The target is the tyrosine recombinase XerC from Pseudomonadota, an enzyme that helps separate bacterial chromosome dimers. Its binding site here comprises a helix and the loops beside it, which present a mixture of nonpolar side chains, charged groups and exposed backbone. The binder is a 65-residue minibinder with three helices and a loop between the first two.

Target sequence: MNSSDPVVSPLRQRMLDDMRMRKLGAKTQTGYVRGVRRFAAFLGRSPDTASAEDLRRFQLDLVDQGATPATINSTLSALKFFFDVTLGQGELMAKVQSVRTPTRLPVVLSPEEVARLIAAAANIKHRTALAVAYGAGLRASEVCALKVGDVDSQRMVLRVEQGKGRKDRYALLPPVLLEQLRAWWRVAHAQGKMLPGGWLFPGLDPMDPLSPRQLNRAIHAAAEDARIDKRVSMHTLRKRLANPSGVRVMPLRS

Starting binder sequence: MTKEEKVEEIMRGLDNQPLDQLPSPEDRAEFLIRFFKENLSPEEAKEKLEVLEEVLKRVREKKAQ

A model of the two together, with the target as the first chain:
């Protein structure tokens, strides 16, 4: 027995294997191990014995110790991976809630930056999807859920399904966006991607929609290609500088 | 989703024709059936053709009343 050698518990090794199989980056893997170790130290016993109440108390302890929202969220991400993937106990994490990042001034793109970003999209599908998100103010998940039948060219609106128990909402459809949608439809139809009554933005298989993950990757790549030095996300694209529609930009902080 | 559920989802989507100037639902289904037969392997096309052939049948039945 060599007490000077590092010892990796079977549970820690199982978690490391799970992260490697999912190709998580080296920094993420280090952070996840640290987060689970922090929880184990709090608990005083093996973390696989934890209850939902133990997790609630741990979250409160992080808050009481003054941990930043970023630290809290990264620690909770580590625990979510551990319980969902390594232990198969995803229900324990169902009650855990991310702490909001402290409010700071939002990243807002100028109309010129938005035009460059959208133009830099790798293909007409992604370009058109980003144009819809911007022009109609839709979230990534809402864009991906659109069907051809949700475009109402007579009323000039997009129908946006809200989910169970909620009424649909309608977004205004700018005339220029309608023409972009028609151009996209013709290209996609020629490619065998436009099922009758199907997704407005199909994935690789026309039976499936473009995923929000794929769309998020597309905007990140477009921002890089357009050399936009700001952190850009689908949320950023929905934001607008102050304009006649009443959207306000929060002031810069000193 | 089952094949039947996929067909029903497509048929519900056809109740709205929101991009005016589109070809008819029948023409669109016929085009896709040809496209899949010409461009996909039989294995890749099998489920898609089963769904689209049923959609085309129902579209033709609705047209005939």
């Amino acid at each position: 027995m060599n007490s000077s050698d590092p010892v990796v518990s079977p549970l820690r090794q199982r978690m490391l294997d799970d992260m490697r199989m999912r190709k998580l980056g080296a920094k993420t893997q280090t952070g996840y191990v640290r987060g689970v170790r922090r929880f184990a130290a709090f608990l005083g016993r093996s973390p696989d014995t934890a209850s939902a109440e133990d997790l609630r108390r741990f979250q409160l302890d992080l808050v009481d110790q003054g941990a930043t929202p970023a630290t809290i969220n990264s620690t909770l991400s580590a625990l979510k991976f551990f319980f969902d993937v390594t232990l198969g106990q995803g229900e324990l994490m169902a009650k855990v809630q991310s702490v909001r990042t402290p409010t700071r001034l939002p990243v807002v793109l100028s109309p010129e930056e938005v035009a460059r970003l959208i133009a830099a999209a790798a293909n007409i599908k992604h370009r058109t999807a980003l144009a819809v998100a911007y022009g109609a103010g839709l979230r990534a998940s809402e864009v991906c859920a659109l069907k051809v039948g949700d475009v109402d060219s007579q009323r000039m609106v997009l129908r946006v399904e809200q989910g169970k128990g909620r009424k649909d909402r309608y977004a205004l459809l700018p005339p220029v966006l309608l023409e972009q949608l028609r151009a996209w439809w013709r290209v996609a139809h020629a490619q065998g991607k436009m099922l009758p009554g199907g997704w407005l933005f199909p994935g690789l298989d026309p039976m499936d929609p473009l995923s929000p993950r794929q769309l998020n990757r597309a905007i990140h790549a477009a921002a890089e290609d357009a050399r936009i030095d700001k952190r850009v996300s689908m949320h950023t694209l929905r934001k607008r500088l102050a304009n006649p529609s009443g959207v306000r930009v929060m002031p810069l902080r000193s | 989703m089952t094949k039947e559920e996929k067909v029903e989802e497509i048929m519900r989507g056809l109740d709205n024709q929101p991009l005016d100037q589109l070809p008819s639902p029948e023409d669109r289904a016929e085009f896709l059936i040809r496209f899949f037969k010409e461009n996909l392997s039989p294995e890749e096309a099998k489920e898609k053709l089963e769904v689209l052939e049923e959609v085309l049948k129902r579209v033709r039945e609705k047209k005939a009343q």

All structures are computed, and every outcome reflects a prediction of the interface rather than a measurement of affinity. Each trial is compared with the template, the best design up to that point. Mutations are always in the binder, and all residues cited with numbers above 65 belong to the target.

Trial 1, R28Y/F35Y, lowers predicted affinity. In the template, these helix 2 residues rest against the target, Arg28 on Trp185 and Pro196, and Phe35 on Gln191 and Gly192. The variant cannot be placed with confidence, so its contacts are unknown. A rigid ring may fit poorly where flexible Arg28 lay, but this pair alone cannot show which mutation is responsible.

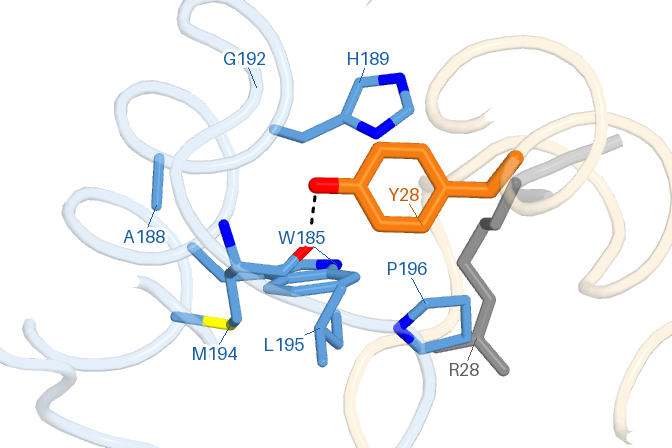
R28Y near target Trp185, His189 and Pro196, with the old side chain gray, the new one orange and target residues blue. Here and below, any dashes link polar atoms that lie close in one sampled model; the text goes by what most predictions agree on, which may be fewer bonds.

In trial 2, L32I raises predicted affinity and enters the template. Ile32, on helix 2, touches target Gly192 and Leu195 just as leucine did, so the contacts do not explain the gain. Its branching closer to the backbone may suit this stretch of target loop.

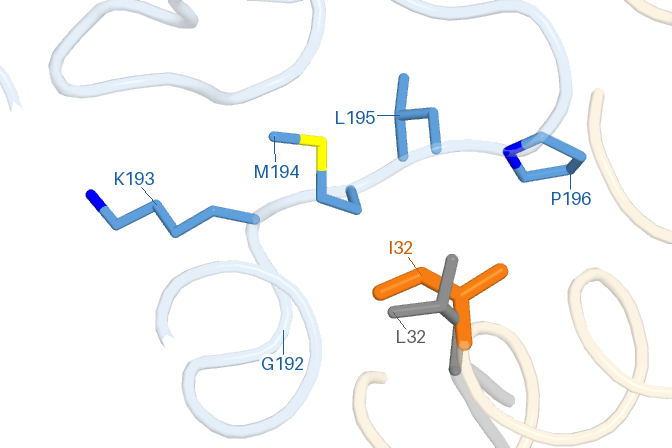
L32I beside target Gly192, Leu195 and Pro196.

Trial 3 introduces L19F/K48Y, and predicted affinity is higher. In the binder loop, Leu19 touched Val151 and Trp185. Phe19 reaches Val148, Val151, Leu178, Leu181 and Arg182, and forms a backbone hydrogen bond with Val151, suggesting that the ring fills a largely hydrophobic pocket. On helix 3, Tyr48 replaces the lysine's salt bridge to Asp205 with a hydrogen bond and lies against Asp205, Pro206 and Met207. Both mutations are carried forward, with their separate contributions unresolved in this trial.

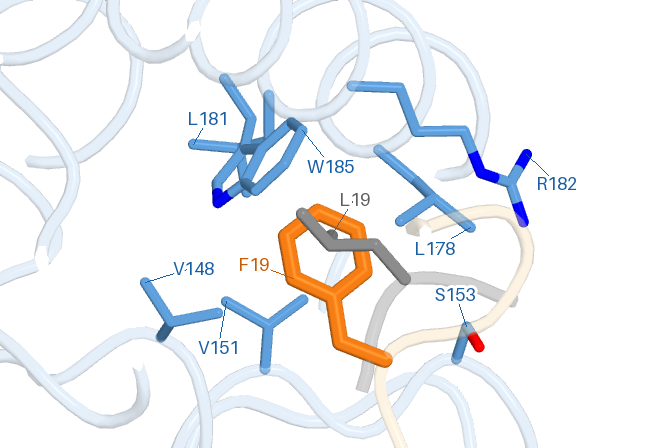
L19F among target Val148, Val151, Leu178, Leu181, Arg182 and Trp185.

With F19L/F36Y in trial 4, predicted affinity is much lower. Leu19 loses Val148, Leu178, Leu181 and the backbone bond to Val151, while neighboring Pro18 loses its hydrogen bonds to Ser153. On helix 2, Tyr36 keeps the phenylalanine's contact with Leu195 and adds a hydrogen bond to the Gly192 backbone. The loosened loop is a plausible cause, although the tyrosine may also contribute.

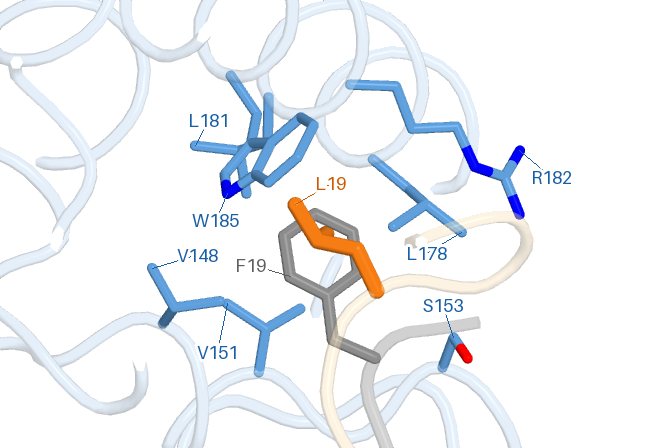
F19L with target Val148, Val151, Ser153, Leu178 and Leu181.

Trial 5, R28Q/Y48K, gives higher predicted affinity, and both mutations are kept. Arg28 touches only Trp185 in the template, whereas the shorter, neutral Gln28 touches Pro196 as well. Lys48 restores the salt bridge to Asp205, and binder Phe36 regains a contact with Pro206. Either mutation could account for the gain. Tyr48 is evidently dispensable, which points toward Phe19 as the useful part of trial 3.

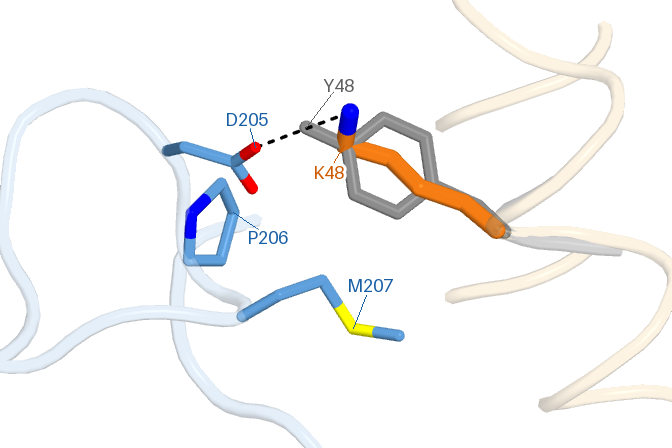
Y48K beside target Asp205, Pro206 and Met207.

For F19L/K57R in trial 6, predicted affinity is lower. Leu19 retains only Val151 and Trp185, and Pro18 loses its backbone-to-backbone bond with Ser153. A new hydrogen bond from binder Asn16 to Arg159 does not appear to compensate. Position 57 on helix 3 makes no persistent target contact as lysine or arginine, so the loss probably arises at position 19.

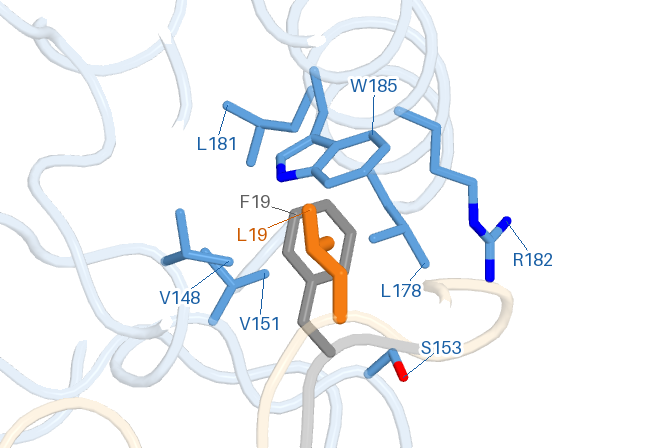
F19L shown with target Val151, Leu178, Leu181, Arg182 and Trp185.

Trial 7 applies F19L/F36Y to the current template, and predicted affinity is far lower. Leu19 again touches only Val151 and Trp185, and Asp20 loses its backbone hydrogen bond to Ser153. Tyr36 bonds to the Gly192 backbone but gives up the contacts Phe36 made with Leu195 and Pro206. The drop exceeds that in trial 6, suggesting that exchanging this packing for a polar contact carries its own cost.

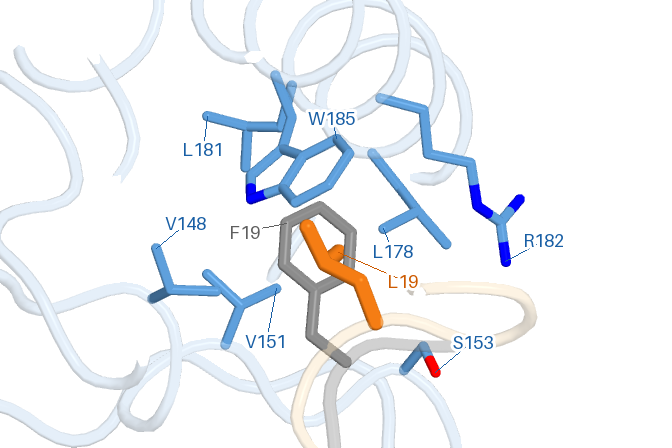
F19L amid target Val148, Val151, Ser153 and Trp185.

F35Y alone, in trial 8, leaves predicted affinity essentially unchanged and is not adopted. Tyr35 preserves the packing on Gln191 and Gly192 and adds a hydrogen bond to the Gln191 backbone. Such a bond may only repay the cost of displacing water. This tolerance makes R28Y the likelier culprit in trial 1, although the template has since changed.

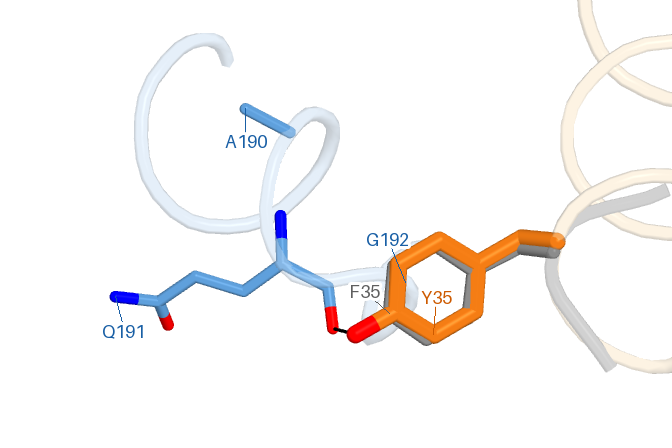
F35Y next to target Ala190, Gln191 and Gly192.

In trial 9, L22Y/V55A yields much lower predicted affinity. Leu22 in the template's loop leans on Trp185, while Val55 on helix 3 only grazes Pro196. No reliable binding mode emerges for the variant. Tyrosine could crowd Trp185, or alanine could weaken the binder's own packing, and the two possibilities cannot be separated.

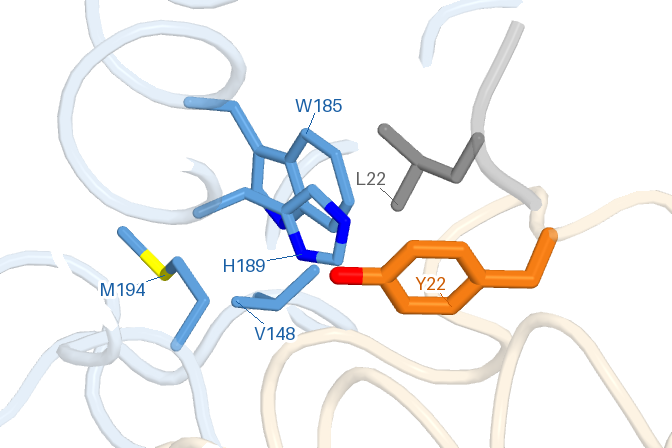
L22Y overlaid on the template's pose, near target Val148, Trp185, His189 and Met194.

Trial 10 makes K6V/P18R, and the pair raises predicted affinity and joins the template. On helix 1, Val6 brushes Met207, where lysine had no lasting target contact. In the loop, Arg18 keeps the proline's contact with Asp152 and its hydrogen bonds to Ser153, while exchanging Gly149 for Gln154. Its positive charge lies near target Arg155, a possible repulsion that nearby Asp152 may offset. The fuller contacts at position 18 suggest a larger role there, but neither mutation is isolated.

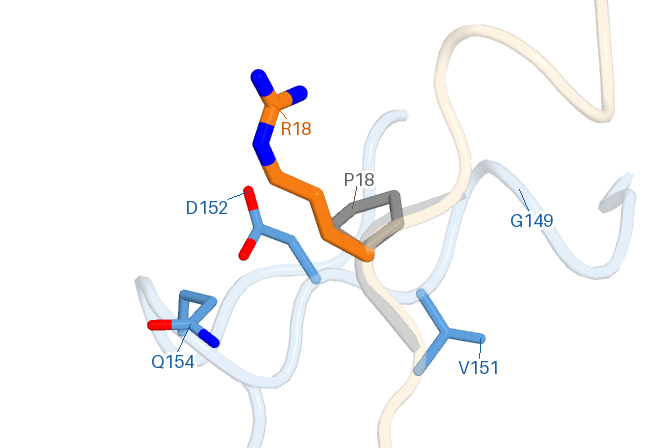
P18R alongside target Gly149, Val151, Asp152 and Gln154.

After Q28V/V51W in trial 11, predicted affinity is sharply lower. The template sets Gln28 against Trp185 and Pro196, and helix 3 residue Val51 against Met207. The variant's position on the target is uncertain. Valine may be too short to span the first site, or tryptophan too bulky for the second.

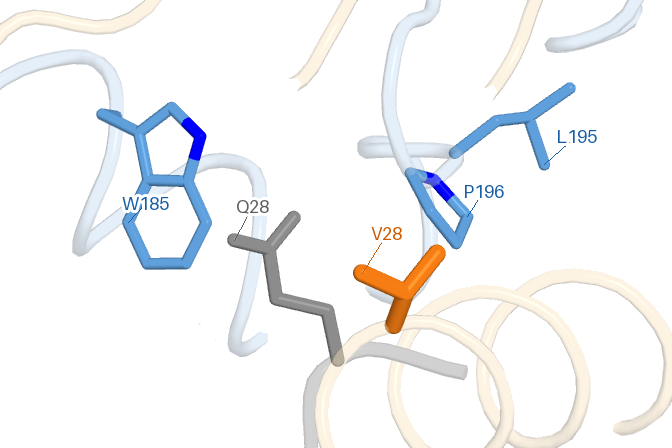
Q28V superimposed on the template's pose, with target Trp185, Leu195 and Pro196.

Trial 12, R18P/F19L, greatly lowers predicted affinity. Pro18 loses Gln154 and the backbone-to-backbone bond with Ser153, though it touches Gly149 and Val151. Leu19 keeps its backbone bond to Val151 but packs against that residue alone. Backbone pairing at position 19 therefore seems insufficient without a filled pocket, although both reversions may share in the loss.

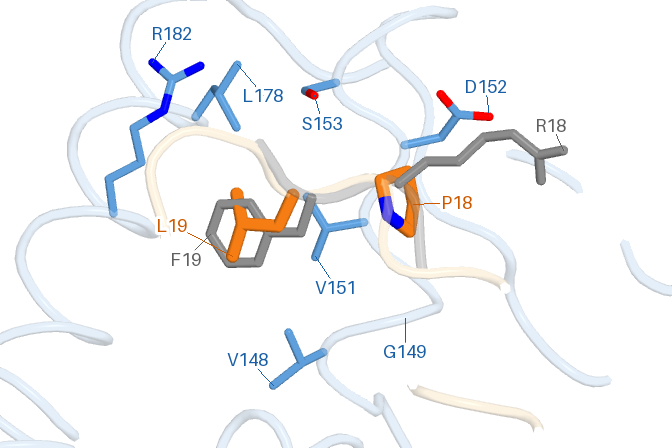
R18P/F19L with target Val148, Val151, Asp152, Ser153, Leu178 and Arg182.

In trial 13, F19V gives lower predicted affinity. Val19 touches only Val151 and lacks the backbone bond, while Gln17 and Asp20 lose packing on Gly149 and Ser153, respectively. This single mutation directly shows the value of Phe19 in the predictions. Hydrophobic character alone appears inadequate when the side chain cannot reach Leu178 and Leu181.

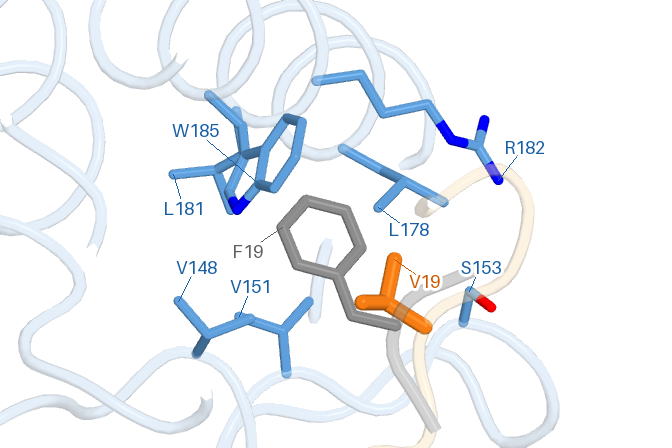
F19V facing target Val148, Val151, Leu178, Leu181 and Trp185.

For trial 14, F19I/Q28M, predicted affinity is much lower. Ile19 retains Val151, including the backbone bond, and Leu178, but loses Val148, Leu181, Arg182 and Trp185. Met28 touches Trp185 and Pro196 as glutamine did. The contacts thus implicate incomplete filling of the pocket, without excluding a cost from methionine.

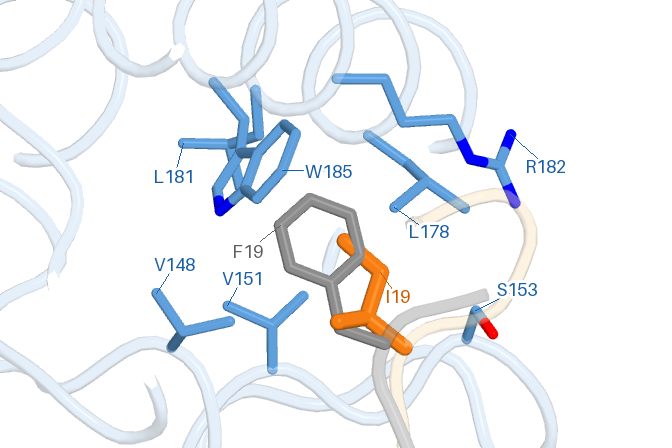
F19I among target Val148, Val151, Leu178, Leu181 and Arg182.

F19E/I32G, in trial 15, leaves predicted affinity far lower. The mutations remove the ring from the pocket and the side chain that lay on Gly192 and Pro196, and the variant has no dependable modelled pose. Glutamate would bring charge into mostly nonpolar surroundings, and glycine may destabilize helix 2. Either could be damaging.

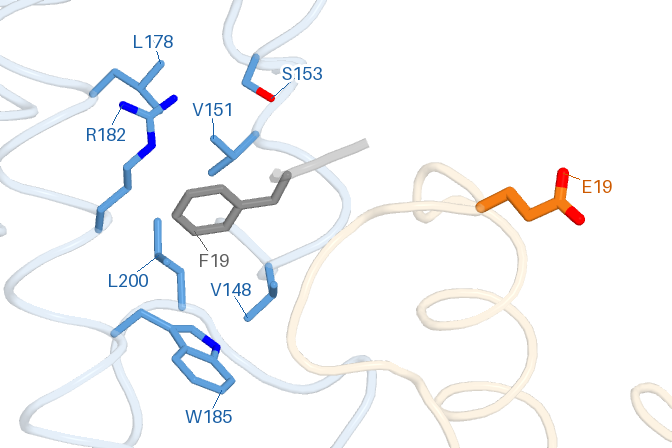
F19E placed on the template's pose, near target Val148, Val151, Leu178, Arg182 and Trp185.

Trial 16 tests R18W, and predicted affinity is considerably lower. Arg18 lies along Asp152 and Gln154 with its backbone bonded to Ser153, whereas the tryptophan variant cannot be docked confidently. Since both compact proline and flexible arginine are accommodated, the broad, rigid indole may prevent the two loops from meeting.

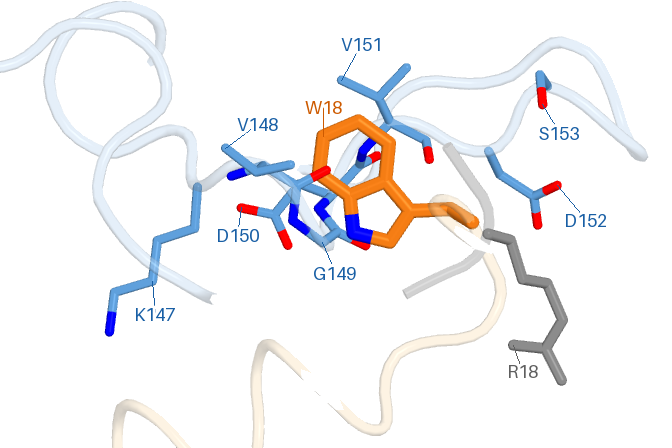
R18W laid onto the template's pose, beside target Gly149, Val151, Asp152 and Ser153.

With D20Y in trial 17, predicted affinity is again much lower. Asp20 in the binder loop hydrogen-bonds to Ser153 and forms a salt bridge with Arg182, linking the target's loop and helix. The variant's contacts cannot be assigned reliably. Tyrosine lacks the negative charge and is far larger, so it probably cannot reproduce that link.

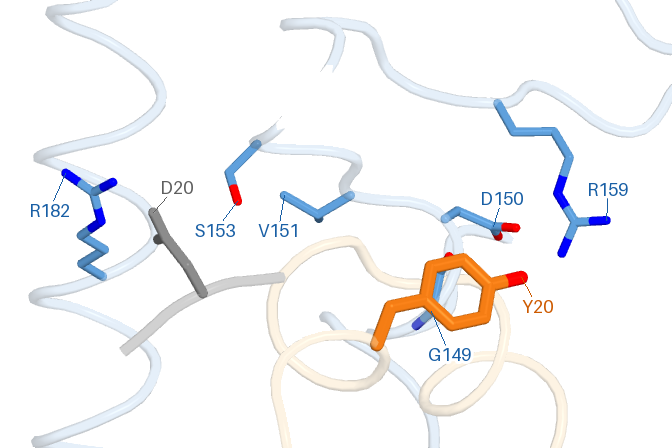
D20Y overlaid on the template's pose, with target Ser153, Arg159 and Arg182.

In trial 18, Q17L has no appreciable effect on predicted affinity, and the template keeps glutamine. This loop residue shifts its contact from Gly149 to Val148, while binder Leu52 loses contact with Pro196. The added hydrophobicity appears to trade one contact for another without net benefit.

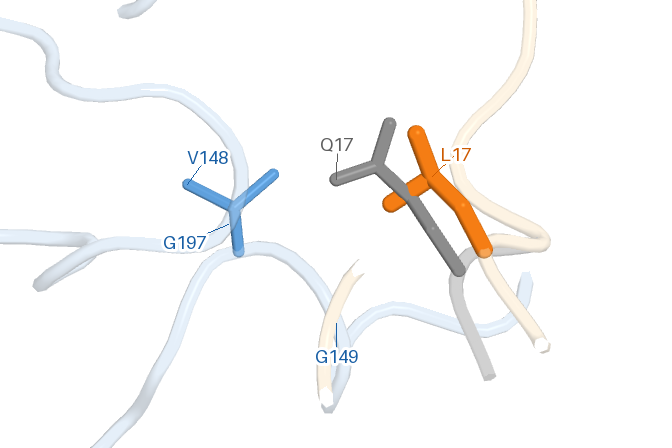
Q17L near target Val148, Gly149 and Gly197.

The best design overall is the template from trial 10, which differs from the start by K6V/P18R/L19F/R28Q/I32 in place of Leu32. Its predicted affinity is much higher than that of the starting binder, and its interface is modelled with confidence.

Final binder sequence: MTKEEVVEEIMRGLDNQRFDQLPSPEDQAEFIIRFFKENLSPEEAKEKLEVLEEVLKRVREKKAQ

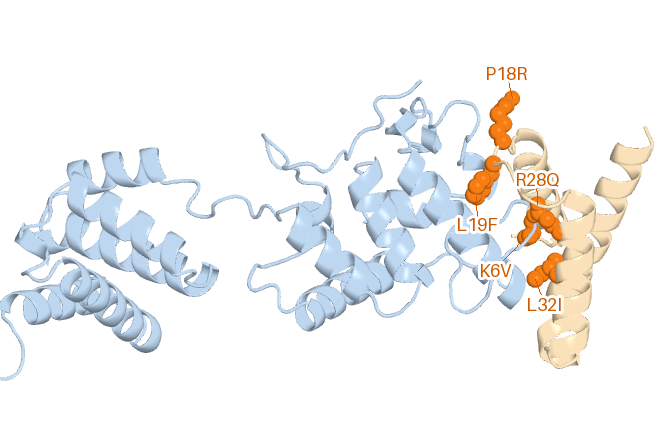
The final complex, with the target pale blue, the binder pale orange and side chains that differ from the start shown as orange spheres.

Against this target, the predictions favor an interface anchored by binder positions 18 to 20. Phenylalanine at 19 fills the pocket formed by Val148, Val151, Leu178, Leu181, Arg182 and Trp185. Aspartate at 20 engages Ser153 and Arg182, and position 18, arginine in the best design, needs to leave its backbone free to pair with Ser153.

Around this anchor, the favored design covers Trp185 with Leu22, Pro23 and Gln28, sets Ile32 against Gly192 and Pro196, and rests Phe36 on Leu195 and Pro206. Lys48 and Glu9 supply opposite charges for Asp205 and Lys147. Position 35 accepts phenylalanine or tyrosine, and position 17 glutamine or leucine.

The predictions argue most clearly against smaller aliphatic residues at 19, tryptophan at 18 and tyrosine at 20. Tyrosine at 22, 28 or 36, valine or methionine at 28, tryptophan at 51, alanine at 55, glutamate at 19 and glycine at 32 warrant caution, though each appears only alongside another mutation. Overall, the predictions favor filling the pocket and preserving the loop's hydrogen bonds over adding polar contacts elsewhere.